# Side-chain replacements in a minibinder against a Cellulomonas PKD domain-containing protein

Target, a PKD domain-containing protein from Cellulomonas (possibly a single domain of it): MLSGWACPDDLLPQFSQEDLRRLTIEPLTAHRQPSGEEALVNKPLIVYADAEHRTFRTDLFGFGIDVDVYPVEYTWDFGDGQTLTTVDPGSPYPSFDVAHTYSQELTATVTLTTAWEGKYRVDEDPDHEWRDIQGTAHTTTPFEPFDVIELRSTLVG

Starting design, a minibinder of 65 residues: SLSEEEREILEEFERALERALERGERVVVFRAGRPITYRVLRLIFQIIMKNNVKIAFEDVEIVEQ

Predicted structure:
Amino acid sequence: MLSGWACPDDLLPQFSQEDLRRLTIEPLTAHRQPSGEEALVNKPLIVYADAEHRTFRTDLFGFGIDVDVYPVEYTWDFGDGQTLTTVDPGSPYPSFDVAHTYSQELTATVTLTTAWEGKYRVDEDPDHEWRDIQGTAHTTTPFEPFDVIELRSTLVG
Amino acid sequence: SLSEEEREILEEFERALERALERGERVVVFRAGRPITYRVLRLIFQIIMKNNVKIAFEDVEIVEQ
């Protein structure tokens, strides 16, 4: 119940943080360079994501709802105990803006966690405004494992 | 379909809208005096959009049923 005056903004159904988190958001595609089975100790590993929006069509209490979600933060777990959190999705070579250097040999698995924010619009909103969704949702993009190795001289004799 | 109570509320709204339009007013003030379902609310919003008017509710309560 709302005592006194109420405008459409006060009464339209609201797309909540829980509604955002119930969306099946397809994780971003992510990349590393070098991309092969091996990477080198003491050389940068470039990582980046293909940042893009996701859109959804749903309803709340019969009101038609358009939803637009977009990445706002990228957390890279490099599998060696180190993480990096940025607002920059990274870029391929020759950018090293988002990169990690391993100091020891290991088998690494990189994992990207993407934080998403969103906006929604209600069909029956007389002002047709995009409104903010409170809070965030997260997705995870795992990489295939790869070996981090040291180059060695094989010159014998 | 609409319930009897829902139809009554919409008829009350339509009368309020008709009075506002006759007076050349661009804002409809509406007090239902009882809870409004989301279905009735949605229909009210559709009607005001078609008539290019604004709405202000007084002492409103929304229910899901």
């Amino acid at each position: 119940m709302l005592s006194g005056w109420a405008c459409p903004d006060d009464l339209l159904p609201q797309f909540s943080q829980e509604d955002l988190r119930r969306l099946t958001i397809e994780p971003l595609t992510a990349h590393r360079q070098p991309s092969g089975e091996e990477a080198l100790v003491n050389k940068p590993l470039i990582v980046y994501a293909d940042a893009e929006h996701r859109t959804f069509r749903t309803d709340l209490f019969g009101f038609g709802i358009d939803v637009d979600v977009y990445p706002v933060e990228y957390t890279w777990d490099f599998g060696d105990g180190q993480t990096l959190t940025t607002v920059d999705p990274g870029s391929p070579y020759p950018s090293f803006d988002v990169a990690h250097t391993y100091s020891q040999e290991l088998t690494a698995t990189v994992t990207l966690t993407t934080a998403w924010e969103g906006k929604y619009r209600v069909d029956e909103d007389p002002d047709h405004e995009w409104r903010d969704i409170q809070g965030t949702a997260h997705t995870t993009t795992p990489f295939e494992p790869f070996d981090v190795i040291e180059l060695r001289s094989t010159l014998v004799g | 379909s609409l319930s009897e109570e829902e139809r009554e509320i919409l008829e009350e709204f339509e009368r309020a809208l008709e009075r506002a339009l006759e007076r050349g007013e661009r804002v409809v003030v509406f007090r239902a005096g009882r809870p409004i379902t989301y279905r009735v609310l949605r229909l009210i919003f559709q009607i005001i959009m078609k008539n290019n008017v604004k709405i202000a509710f007084e002492d409103v309560e929304i229910v899901e049923q």

The site comprised the target's N-terminal stretch up to Pro13, the aromatic pair Phe61 and Phe63, and a largely acidic loop from Asp123 to His128. The binder's second strand and the following loop ran along the N-terminal stretch through backbone hydrogen bonds, while its second helix reached all three regions.

All structures and effects on binding were computational predictions, not measurements. Each mutant was made from, and compared with, the best design so far, and its replacements were kept only where stated.

## 1. Val60Pro + Glu61Thr

In the binder's C-terminal loop, Val60 touched target Leu2 and Leu11, and Glu61 lay against target Met1. Under this pair of replacements, the predicted interaction was favoured, and both were carried forward. Pro60 kept a backbone hydrogen bond to Leu2 and also reached target Ala6, Thr61 stayed on Met1, and binder Arg42 gained a salt bridge to target Glu124. Proline may have stiffened the loop usefully, although neither replacement was tested alone.

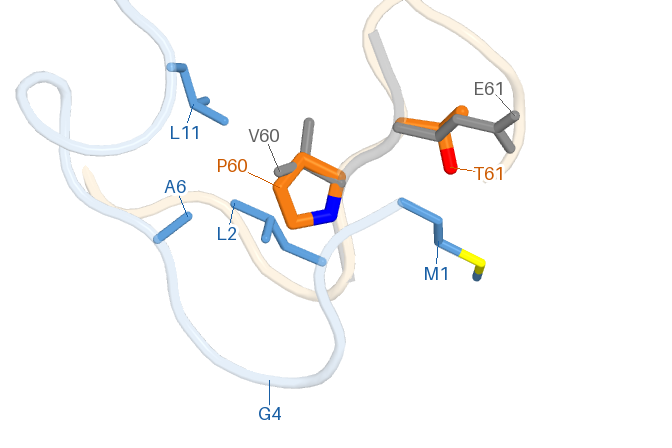
Val60Pro + Glu61Thr beside target Met1, Leu2, Ala6 and Leu11, with old side chains in gray, new ones in orange and target residues in blue. Throughout, dashed lines are the polar contacts of just the one model drawn; the text goes by what most predictions agree on, which may be fewer bonds.

## 2. Thr61Ile

The newly installed Thr61 rested on target Met1. Given Thr61Ile, binding was expected to diminish. Ile61 moved to target Ala6 and Leu11, binder Pro60 lost both, and the Arg42 salt bridge disappeared. The more hydrophobic side chain probably competed with its neighbour for the same patch.

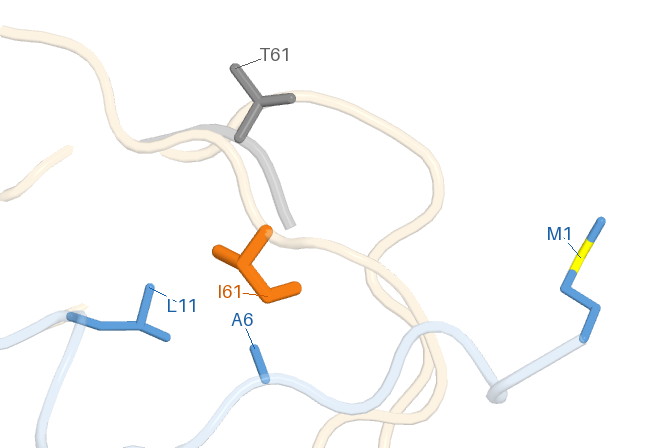
Thr61Ile with target Met1, Ala6 and Leu11.

## 3. Glu58Lys

Glu58, on the binder's second strand, lay against target Trp5. Predicted affinity went up, and Lys58 was retained. The contact with Trp5 persisted and no new one explained the gain. A positive charge plausibly suited both the electron-rich indole ring and the target's overall acidity better than a carboxylate did.

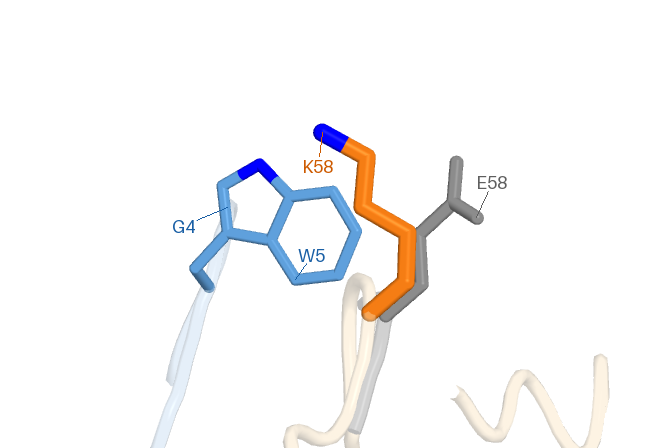
Glu58Lys with target Gly4 and Trp5.

## 4. Phe45Leu + Ile62Val

Phe45, on the second helix, touched target Pro8, Leu12, Phe63 and Glu124, while loop residue Ile62 met target Leu11. The mutant was predicted to gain affinity and became the best design so far. Leu45 held only Pro8 and Glu124, Val62 remained on Leu11, and binder Ile48 lost target Pro126. Smaller side chains may have let the surfaces settle together more comfortably despite the lost contacts, but the two contributions could not be separated.

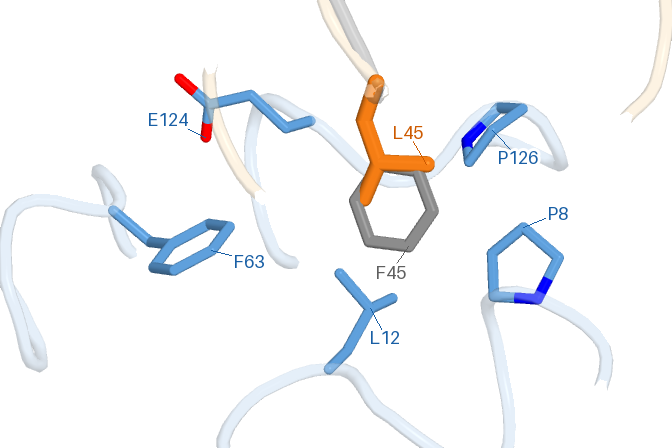
Phe45Leu with target Pro8, Leu12, Phe63, Glu124 and Pro126.

## 5. Leu45Ile + Phe57Tyr

Leu45 contacted target Pro8 and Glu124. Phe57, on the second strand, sat against target Ala6 and Leu11 and shared a backbone hydrogen bond with Ala6. With these replacements, the modelled binder appeared to bind far less tightly. No reliable bound arrangement emerged, so new contacts could not be assigned. A β-branched residue in the helix, a hydroxyl in a nonpolar patch, or both could have been responsible.

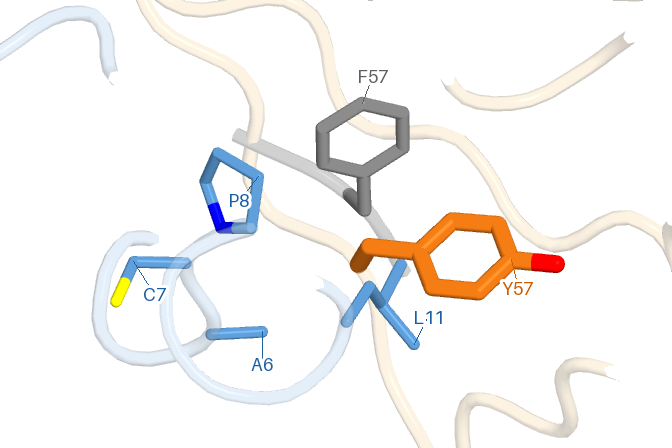
Phe57Tyr with target Ala6, Cys7, Pro8 and Leu11.

## 6. Tyr38Phe + Ile55Met

Tyr38, on the second helix, nestled among target Pro13, Phe61 and Phe63, and strand residue Ile55 touched target Pro8. The change was computed to destabilize binding. Phe38 kept the same partners, whereas Met55 only grazed target Cys7 and Pro8, and binder Phe57 shifted from Ala6 to Pro8. This suggested looser packing along the strand, though a role for the missing hydroxyl was not excluded.

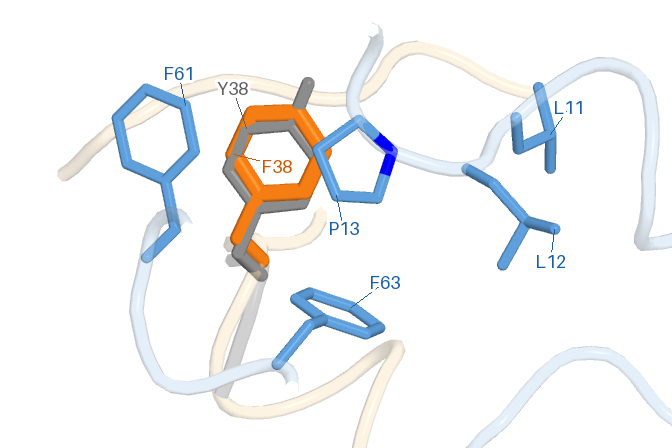
Tyr38Phe with target Pro13, Phe61 and Phe63.

## 7. Tyr38Arg + Asp59Glu

Tyr38 faced target Pro13, Phe61 and Phe63, while loop residue Asp59 made a backbone hydrogen bond with target Gly4. Under these replacements, the predicted interaction was strongly disfavoured. Glu59 preserved the bond, but Arg38 reached only Phe61. A flexible, charged side chain was probably a poor substitute for a ring in this hydrophobic cluster, and Glu59 may have added to the cost.

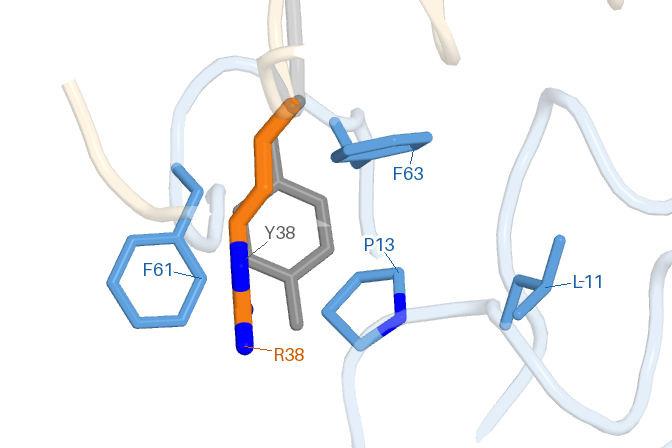
Tyr38Arg with target Leu11, Pro13, Phe61 and Phe63.

## 8. Tyr38Arg + Ala56Gly

The same replacement in that cluster was paired with one at Ala56, a strand residue touching target Trp5. Given this pair, diminished binding was expected. Arg38 again held only Phe61, and Gly56 scarcely met Trp5 or Ala6. Binder Phe57 lost its packing against Ala6, although Asp59 added a hydrogen bond to the Gly4 backbone. Lost nonpolar contact was a likely cause, and the milder decline than in mutant 7 implied that the accompanying replacement also mattered.

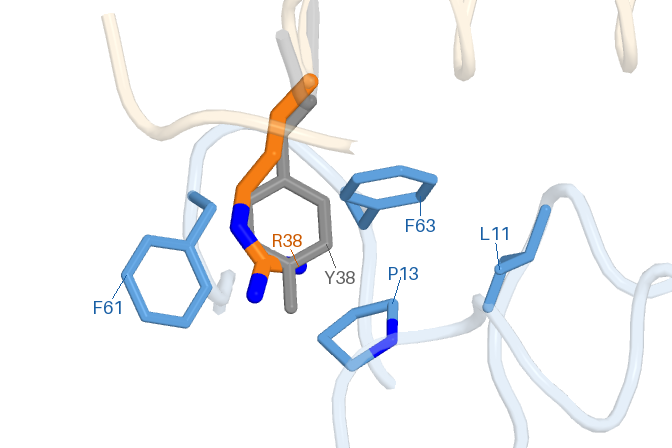
Tyr38Arg beside target Pro13, Phe61 and Phe63.

## 9. Leu41Asn + Val62Tyr

Leu41, on the second helix, bridged target Leu11 and Phe63, and Val62 also touched Leu11. Predicted affinity fell sharply, and the binder could not be placed with confidence. Asparagine may have put an unsatisfied polar group between hydrophobic residues, or tyrosine may have been too bulky beside Leu11.

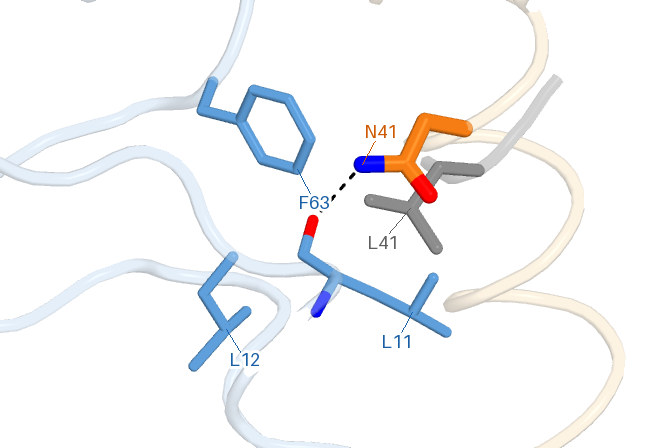
Leu41Asn with target Leu11, Leu12 and Phe63.

## 10. Tyr38His + Glu64Tyr

Tyr38 and Glu64, near the binder's C-terminus, both touched target Phe61, with Tyr38 also covering Pro13 and Phe63. The mutant was predicted to lose affinity. His38 stayed on Phe61 and hydrogen-bonded to its backbone but gave up Pro13 and Phe63. Tyr64 met Pro13 and Phe61 and bonded to the backbone of target Leu11. These additions apparently did not make up for reduced packing at position 38, although Tyr64 could have carried its own penalty.

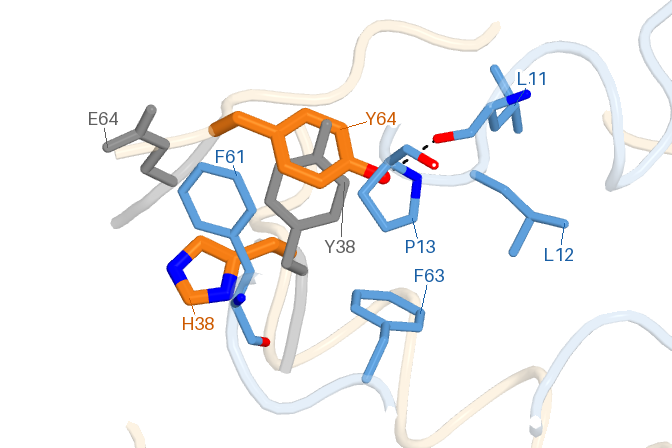
Tyr38His + Glu64Tyr with target Leu11, Pro13, Phe61 and Phe63.

## 11. Met49Gln + Lys50Ala

On the second helix, Met49 lay across target Glu124, Asp125 and Pro126, whereas Lys50 had no stable partner on the target. With both replaced, the binder appeared in the prediction to bind much less tightly. Gln49 merely brushed the acidic loop, and Ala50 made no steady contact. Loss of methionine's nonpolar packing was a plausible cause, though removing a positive charge might also have counted.

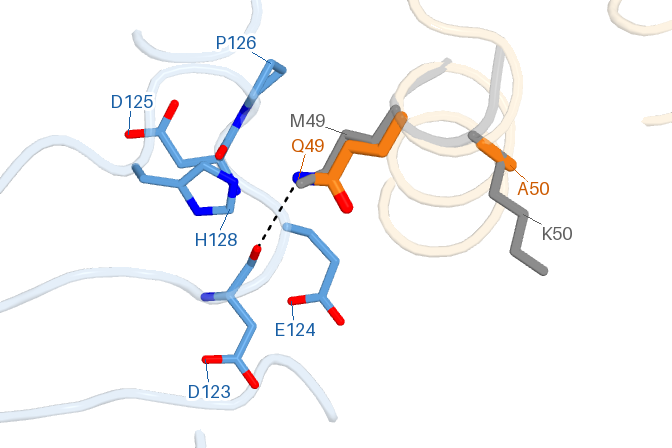
Met49Gln + Lys50Ala with target Asp123, Glu124, Asp125, Pro126 and His128.

## 12. Phe57Met + Lys58Leu

These adjacent strand residues had different partners, with Phe57 on target Ala6 and Leu11 and Lys58 on target Trp5. The change was computed to be strongly destabilizing for binding. Met57 kept the backbone bond and Leu11 but no longer packed against Ala6, while Leu58 touched Gly4 and Trp5. The loss could have reflected the missing ring, the missing charge, or both.

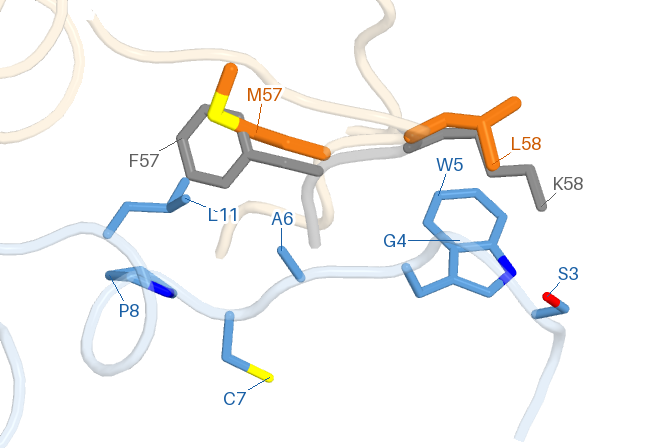
Phe57Met + Lys58Leu with target Gly4, Trp5, Ala6 and Leu11.

## 13. Met49Arg

Here Met49, which covered target Glu124, Asp125 and Pro126, was replaced alone. Under Met49Arg, the modelled interaction was heavily disfavoured. Arg49 hydrogen-bonded to target His128 and the Asp123 backbone, but the earlier packing vanished, as did that of binder Phe57 against Ala6. Despite its acidity, the loop seemed to prefer a nonpolar side chain here to a complementary charge.

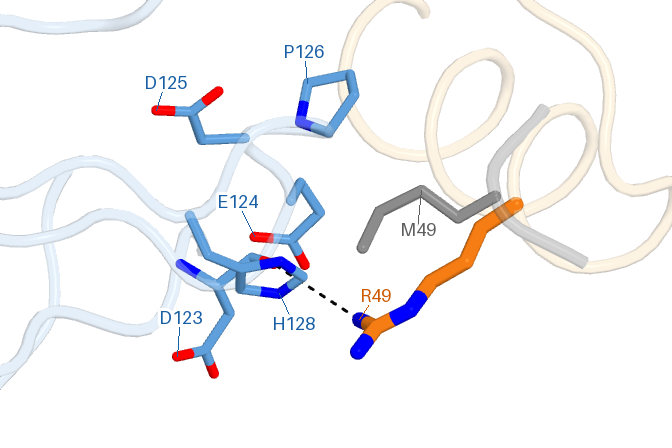
Met49Arg with target Asp123, Glu124, Pro126 and His128.

## 14. Leu45Phe + Asp59Asn

Leu45, on target Pro8 and Glu124, was returned to phenylalanine, and Asp59, backbone-bonded to target Gly4, lost its charge. Given these replacements, weaker binding was expected. Phe45 added target Leu12, Phe63 and Pro126, Asn59 kept its bond and packed against Gly4, and binder Arg42 regained its salt bridge to Glu124. The richer contacts did not explain the decline, which agreed with mutant 4 in suggesting, without proving, a preference for leucine.

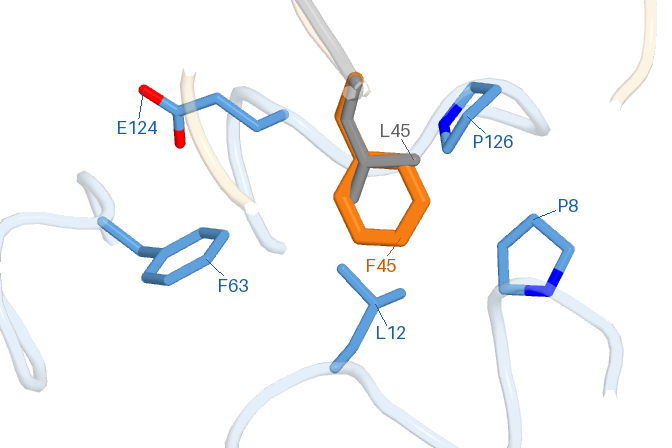
Leu45Phe with target Pro8, Leu12, Phe63, Glu124 and Pro126.

## 15. Met49Asp + Asp59Asn

Met49 rested on the target's acidic loop, and Asp59 paired with the backbone of target Gly4. Predicted affinity dropped steeply. Asp49 made no lasting contact, Asn59 behaved as in mutant 14, and binder Phe57 lost its packing on Ala6. A short carboxylate probably could not reproduce methionine's packing and may have been repelled by the loop, though Asn59 could have contributed.

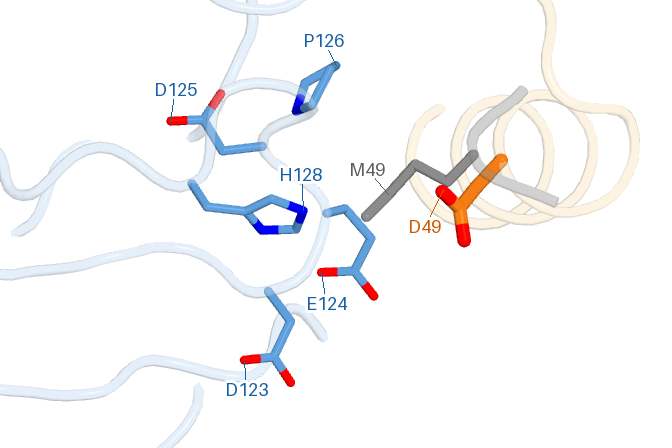
Met49Asp with target Asp123, Glu124, Asp125 and Pro126.

## 16. Lys58Ile + Asp59Gln

Where the binder's strand gave way to loop, Lys58 lay on target Trp5 and Asp59 bonded to target Gly4. The mutant was predicted to lose a great deal of affinity. Its placement was too uncertain for contacts to offer an explanation. The result was consistent with a benefit from positive charge at position 58, but also with a preference for aspartate at 59.

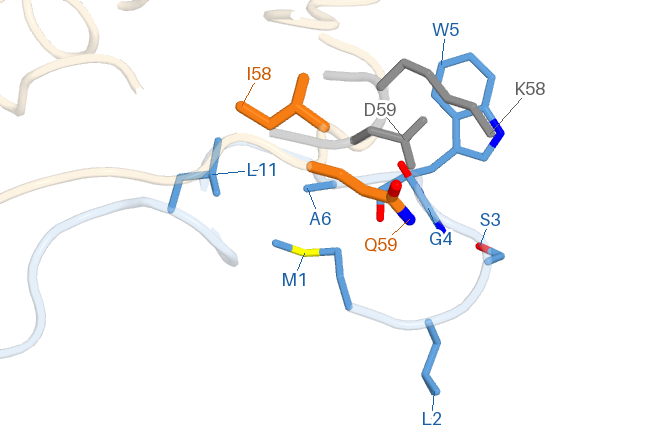
Lys58Ile + Asp59Gln, superimposed on the earlier design's pose, with target Gly4, Trp5 and Ala6.

## 17. Arg42Ile + Phe57Leu

Arg42, on the second helix, spanned target Gly62, Phe63 and Glu124, while Phe57 covered target Ala6 and Leu11. With this pair, modelled binding appeared far weaker, and no dependable complex was obtained. Isoleucine may have lacked arginine's reach and charge, and leucine may have underfilled the space left by the ring.

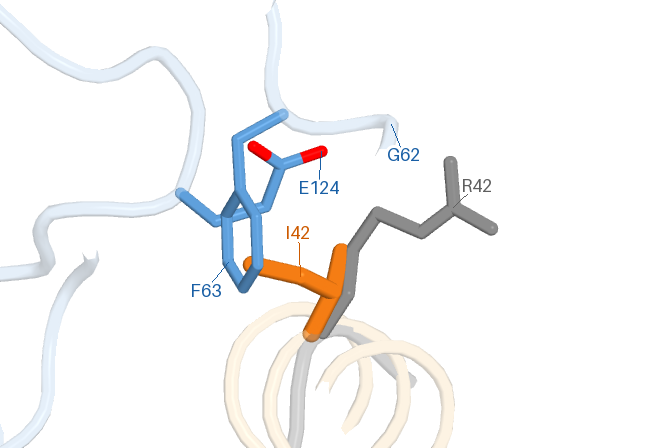
Arg42Ile, superimposed on the earlier design's pose, with target Gly62, Phe63 and Glu124.

## 18. Leu45Phe + Lys58Ile

Leu45 touched target Pro8 and Glu124, and Lys58 touched target Trp5. The change was computed to destabilize binding severely. Phe45 spread onto Leu12, Phe63 and Pro126, and Ile58 stayed on Trp5. Elsewhere in the binder, Ile48 reached Pro126 and Asp59 added a hydrogen bond to Gly4, but Phe57 ceased to pack on Ala6. The larger decline than in mutant 14, which shared Phe45, suggested that replacing Lys58 was costly.

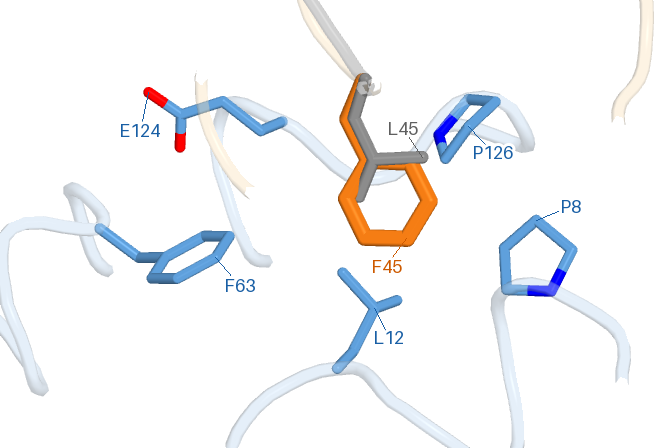
Leu45Phe beside target Pro8, Leu12, Phe63 and Pro126.

## The best design and the preferences of the site

The best design overall was mutant 4, which carried Phe45Leu + Glu58Lys + Val60Pro + Glu61Thr + Ile62Val. It was predicted to bind far better than the starting design, through a confidently modelled interface.

Final sequence: SLSEEEREILEEFERALERALERGERVVVFRAGRPITYRVLRLILQIIMKNNVKIAFKDPTVVEQ

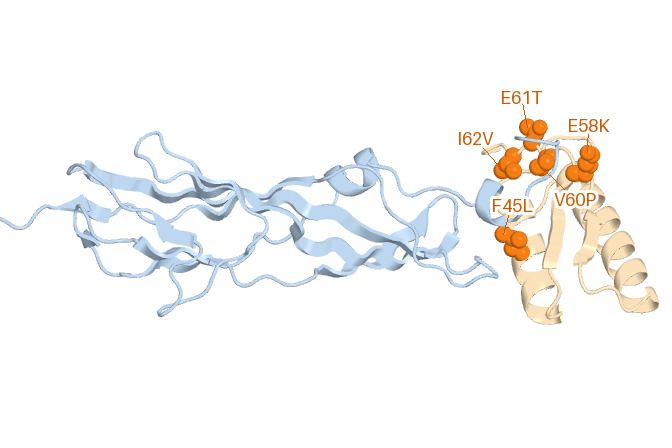
The whole final complex, with the target in pale blue, the binder in pale orange and side chains that differ from the start as orange spheres.

The predictions favoured a binder that paired its backbone with target Gly4 and Ala6 and laid well-fitted hydrophobic side chains nearby. Single replacements gave the clearest evidence, supporting nonpolar Met49 against the target loop around Pro126, positive Lys58 beside target Trp5, and threonine over isoleucine at binder position 61. Paired replacements pointed less decisively to aromatic Tyr38 among target Pro13, Phe61 and Phe63, and to Phe57 on target Ala6 and Leu11. They also supported aliphatic Leu41, Leu45, Ile55 and Val62, together with Pro60, around target Pro8 and Leu11, and the retention of Arg42 and Asp59. Binder Val29 on Trp5 and Gln46, hydrogen-bonded to Glu124, were never varied.

The predictions argued against polar or charged residues at binder positions 41 and 49, arginine or histidine at 38, and giving up Phe57 or Lys58. Additional contacts were an unreliable guide, since neither a larger side chain at 45 nor new hydrogen bonds at 38 and 49 came with better predicted binding.